User: The target is a PqqD family protein from Nocardiopsis: MNMVAYIPSESVKFVLQQDGGMLLDLSNGHFYGLNPTSALLWNALIGGTDPEELTENLSAETGADPQIVKADVTRLVQDLCERGLLSPEGE

The starting binder is a nanobody, numbered sequentially along its chain: EVQLVESGGGLVEAGGSLRLSCVASGLTFSDYPVAWFRQVPGQEREFVSHIFRKSGFAYYADSVKGRFTISRDNAKNAMYLQMNELKPDDTAVYYCAAFDPSPAFWRFDKDALFWGQGTQVTVSS

Advisor: All structures and changes in binding here are predictions, not measurements.

User: Does binding survive the binder mutation F52Y intact?

Advisor: No, it is predicted to weaken. In CDR2, F52 rests against the target's Q17, D19, G20 and G21. With tyrosine, the binder cannot be placed reliably. The added hydroxyl may lack room against this glycine-rich turn. The starting design stays.

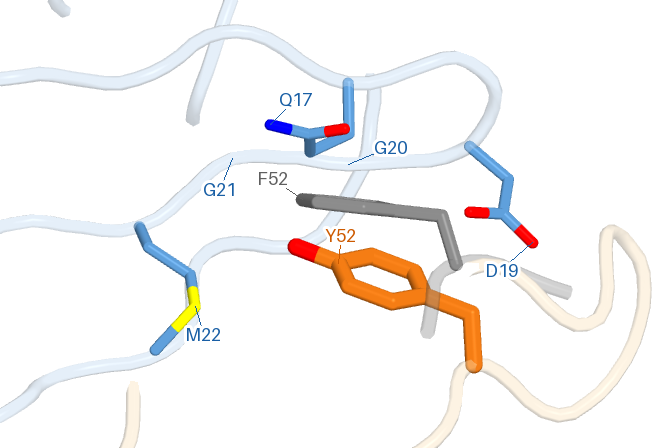
F52Y, with the old side chain gray, the new one orange, and target residues Q17 and D19 to M22 blue. In every panel, a dashed line is a polar contact in that particular model; the text goes by what most predictions agree on, which may be fewer bonds.

User: Say whether R107Y hurts or helps.

Advisor: It hurts predicted binding. R107, in CDR3, hydrogen-bonds to the target's H30 and lies against both H30 and Y32. The tyrosine variant's position is uncertain, perhaps because a rigid ring cannot reproduce arginine's flexible reach. R107 stays.

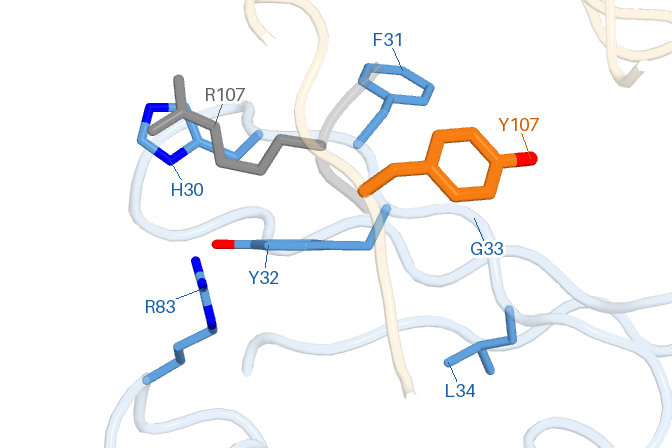
R107Y laid onto the earlier design's pose, near target residues H30 to L34 and R83.

User: What is the expected effect of R107L?

Advisor: It is expected to diminish binding, and is dropped. No dependable complex emerges, but leucine's side chain cannot hydrogen-bond to the target's H30, which may account for the loss.

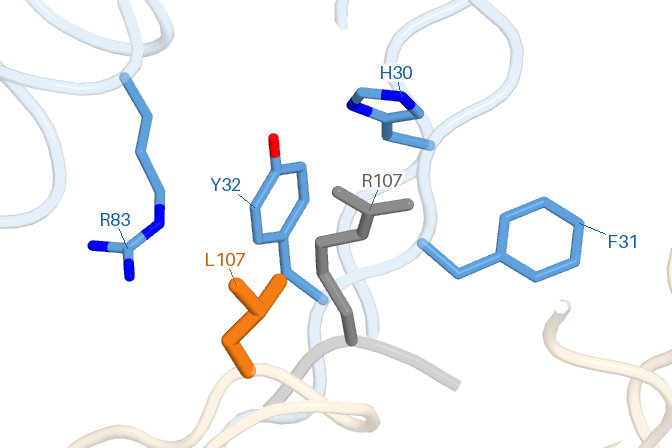
R107L beside target residues H30, F31, Y32 and R83.

User: Does binding hold up under Y59V?

Advisor: Yes, and it is predicted to improve. In CDR2, Y59 contacts the target's V15, M22 and F31. Valine keeps the first two and trades F31 for L24, while the binder's F105 loses touch with target L80. A compact, nonpolar side chain seems to suit this hydrophobic patch of strands. This becomes the best design so far.

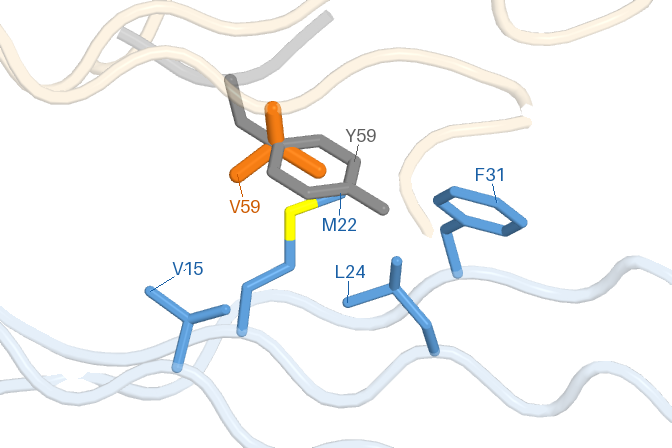
Y59V with target residues V15, M22, L24 and F31.

User: Does adding F105E hurt or help?

Advisor: It hurts predicted binding badly. F105, in CDR3, sits among the target's Y32, L34, L76, D79 and R83. Glutamate leaves the binding arrangement unresolved. Burying a negative charge among leucines and beside D79 is probably costly, so the mutation is discarded.

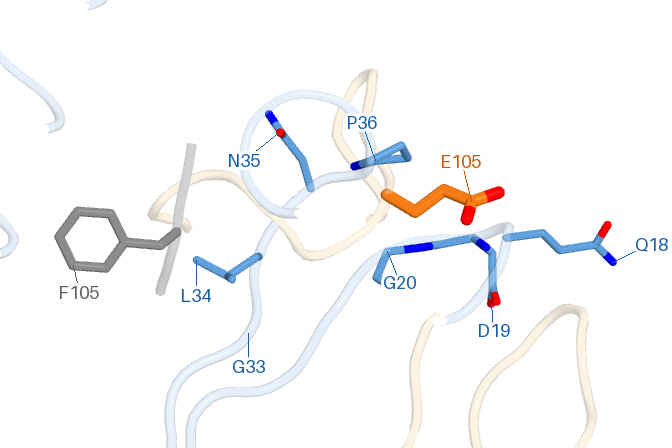
F105E laid onto the earlier design's pose, with target residues Q18 to G20 and G33 to P36.

User: What should I expect from P103S?

Advisor: It is expected to enhance binding. The backbone of P103, in CDR3, hydrogen-bonds to the target's N35, which serine only grazes. The binder's S102 also loses its bond to N35, and its R53 and V59 stop packing against target D19 and L24, respectively. However, binder F105 gains the target's L80 and L85. Removing proline may let the loop seat that ring better, though these mixed changes give no clear explanation. P103S joins Y59V in the best design so far.

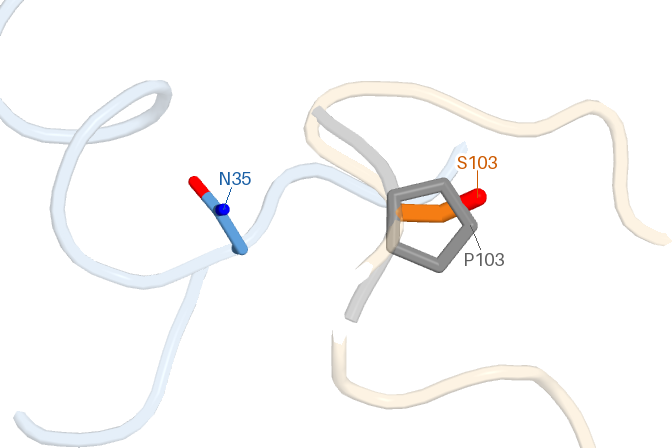
P103S beside target residue N35.

User: Does binding survive A104R?

Advisor: Yes, it is predicted to stay about the same. This CDR3 position keeps its backbone hydrogen bonds to the target's N35 and S38. Arginine adds a salt bridge to target D72 but also approaches the positive R75, so attraction and repulsion may cancel. A104 stays.

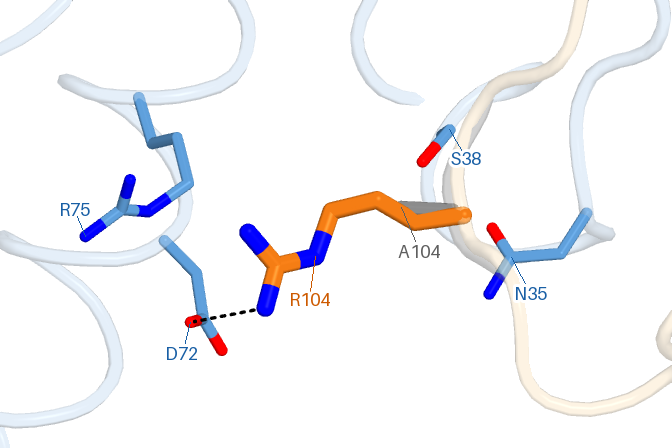
A104R with target residues N35, S38, D72 and R75.

User: Tell me whether F57Y hurts or helps.

Advisor: Neither, by prediction. Both rings lie against the target's V15 and Q17 from CDR2, and the hydroxyl finds no new partner. The mutation is not kept.

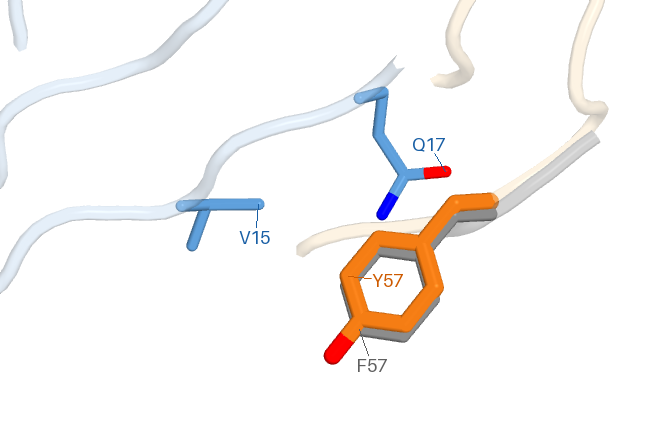
F57Y beside target residues V15 and Q17.

User: What is the expected effect of F57H?

Advisor: Essentially none is expected. Histidine keeps the contact with target Q17 and loses V15, suggesting that touching V15 from here matters little. F57 remains.

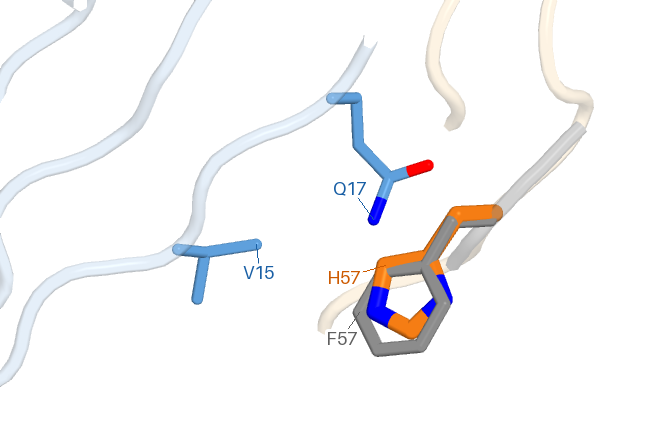
F57H beside target residues V15 and Q17.

User: Does binding come through F52L intact?

Advisor: Yes, predicted binding is about level. Leucine retains the target's Q17, D19 and G20 but gives up V15 and G21. The binder's S55 switches its hydrogen bonding from target Q17 to D19, and binder W106 picks up target N35. These shifts may compensate, and a ring appears optional here. With no gain, F52 stays.

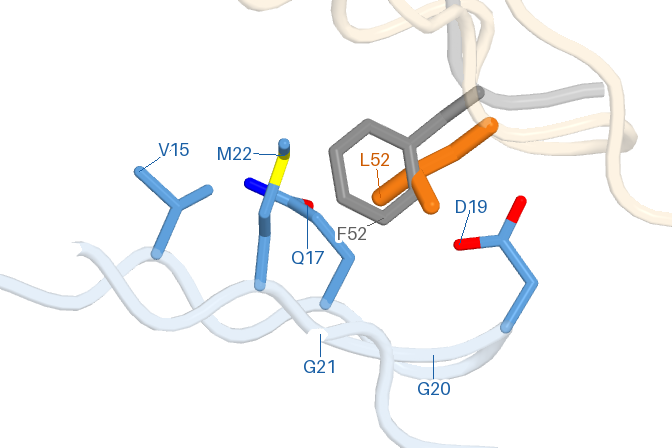
F52L with target residues V15, Q17 and D19 to M22.

User: Does P101S help or hurt?

Advisor: It hurts greatly in the prediction and is dropped. Both residues only brush the target's N35, and binder W106 even gains a contact there, so the contacts do not explain the loss. Proline may be holding CDR3 in shape.

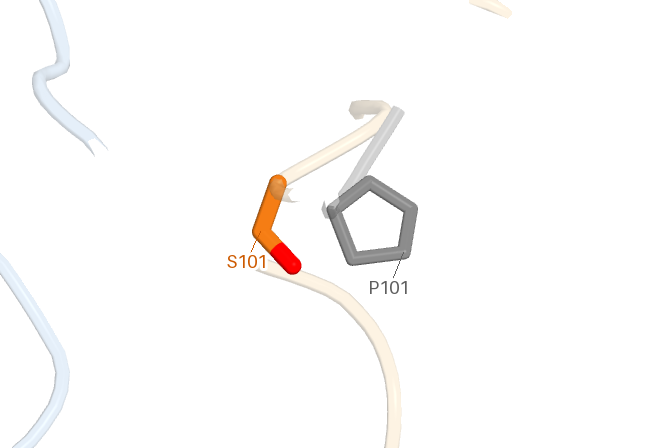
P101S, with no target residue close enough to be drawn.

User: How is W106H expected to affect binding?

Advisor: It is expected to diminish it sharply. W106, in CDR3, covers the target's G33 and L34. Histidine keeps the contact and backbone hydrogen bond with G33 but loses L34, while binder S102 regains its bond to target N35. Tryptophan's broad nonpolar face probably matters, and it stays.

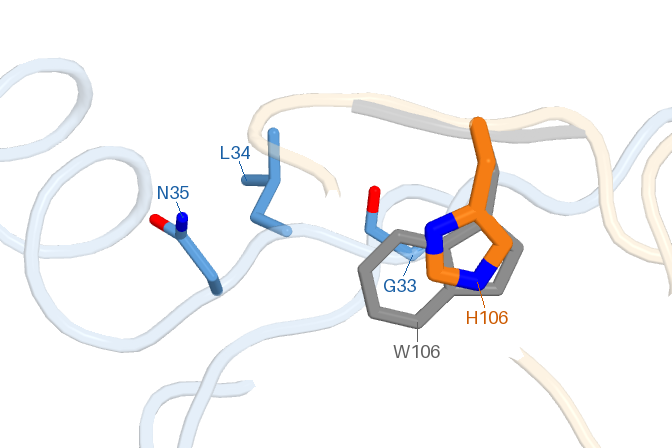
W106H beside target residues G33, L34 and N35.

User: Does binding withstand R53S?

Advisor: Yes, it is modelled as about unchanged. This CDR2 residue hydrogen-bonds to the target's D19 through its backbone, which serine does too. The best design so far keeps R53.

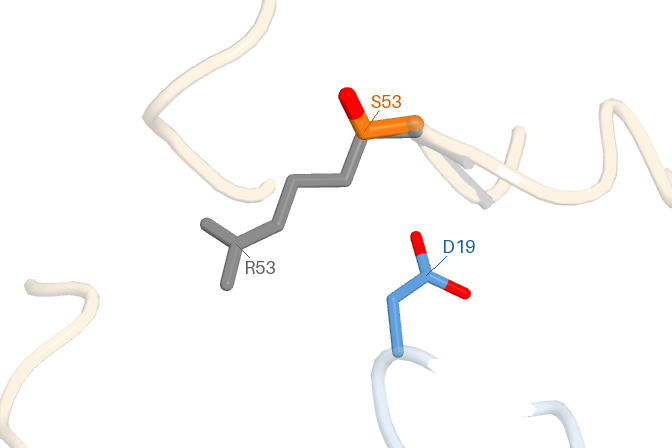
R53S beside target residue D19.

User: Say whether W106S helps or hurts.

Advisor: It hurts predicted binding severely and is not kept. Where tryptophan lies across the target's G33 and L34, serine yields no trustworthy placement. As with histidine, the side chain is probably too small and polar.

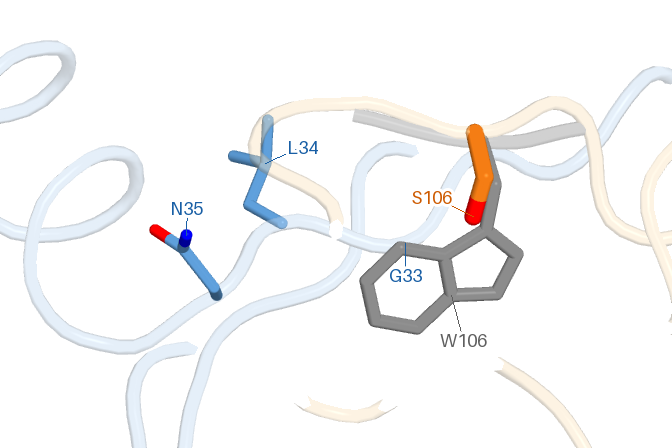
W106S beside target residues G33, L34 and N35.

User: What is expected of R107L with Y59V+P103S in place?

Advisor: Binding is expected to fall steeply at this step. Arginine still engages the target's H30 and Y32, and leucine again leaves the complex uncertain. The hydrogen bond to H30 plausibly remains important, and R107 stays.

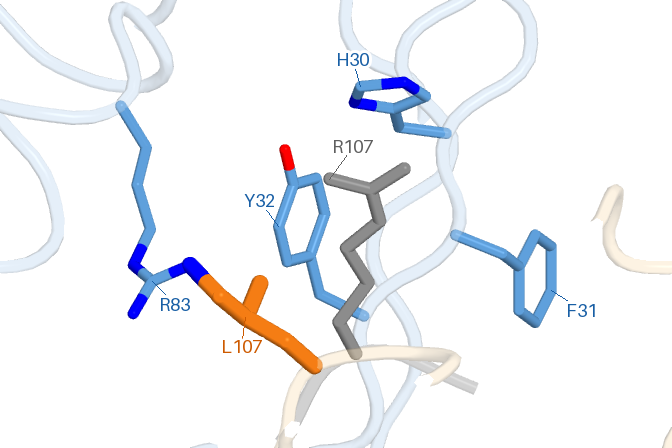
R107L with target residues H30, F31, Y32 and R83.

User: Does binding survive F105L intact?

Advisor: Yes, and it is predicted to improve. Leucine keeps the target's Y32, L34, D79, L80 and R83, losing only L85. The binder's R53 and V59 regain their packing against target D19 and L24, respectively. Unlike glutamate, leucine keeps this site nonpolar, and its smaller size may let the binder settle more evenly. It is carried forward.

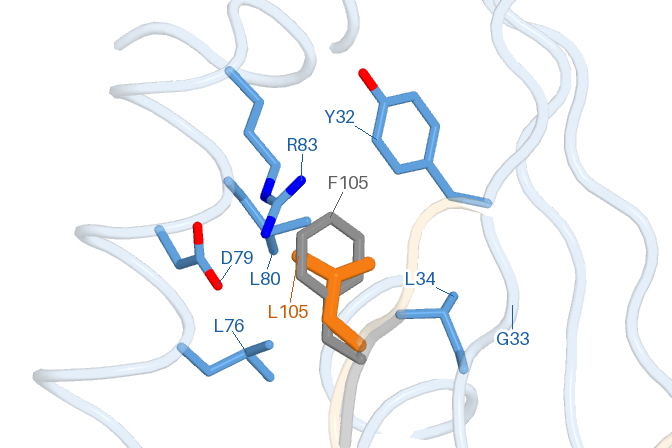
F105L among target residues Y32, L34, L76, D79, L80 and R83.

User: Which design is best overall?

Advisor: Y59V+P103S+F105L, which is predicted to bind far better than the start and has a confidently modelled interface: EVQLVESGGGLVEAGGSLRLSCVASGLTFSDYPVAWFRQVPGQEREFVSHIFRKSGFAVYADSVKGRFTISRDNAKNAMYLQMNELKPDDTAVYYCAAFDPSSALWRFDKDALFWGQGTQVTVSS

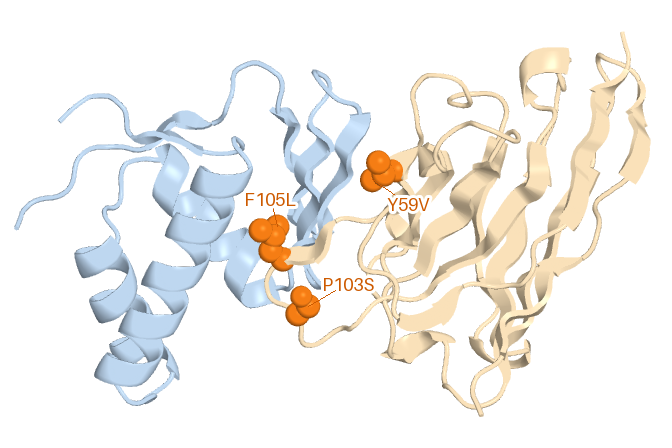
The whole final complex, with the target pale blue, the binder pale orange and the mutated side chains as orange spheres.

User: What does this target want from a binder?

Advisor: The predictions favor a CDR3 that runs along the target's H30 to N35, making backbone hydrogen bonds from binder positions 104, 106 and 108. They favor a hydrophobic residue at 105, preferably leucine, between the target's strand and helix, tryptophan at 106 over target G33 and L34, and arginine at 107 to reach target H30. In the same loop, proline does better than serine at 101, and the reverse holds at 103.

In CDR2, they favor compact valine at 59 against the target's V15, M22 and L24, and phenylalanine or leucine at 52 against the turn around target G20. Binder positions 53, 57 and 104 tolerate the substitutions tried, without benefit. The changes to avoid, by these predictions, are tyrosine at 52, serine at 101, a negative charge at 105, smaller polar residues at 106, and leucine or tyrosine at 107.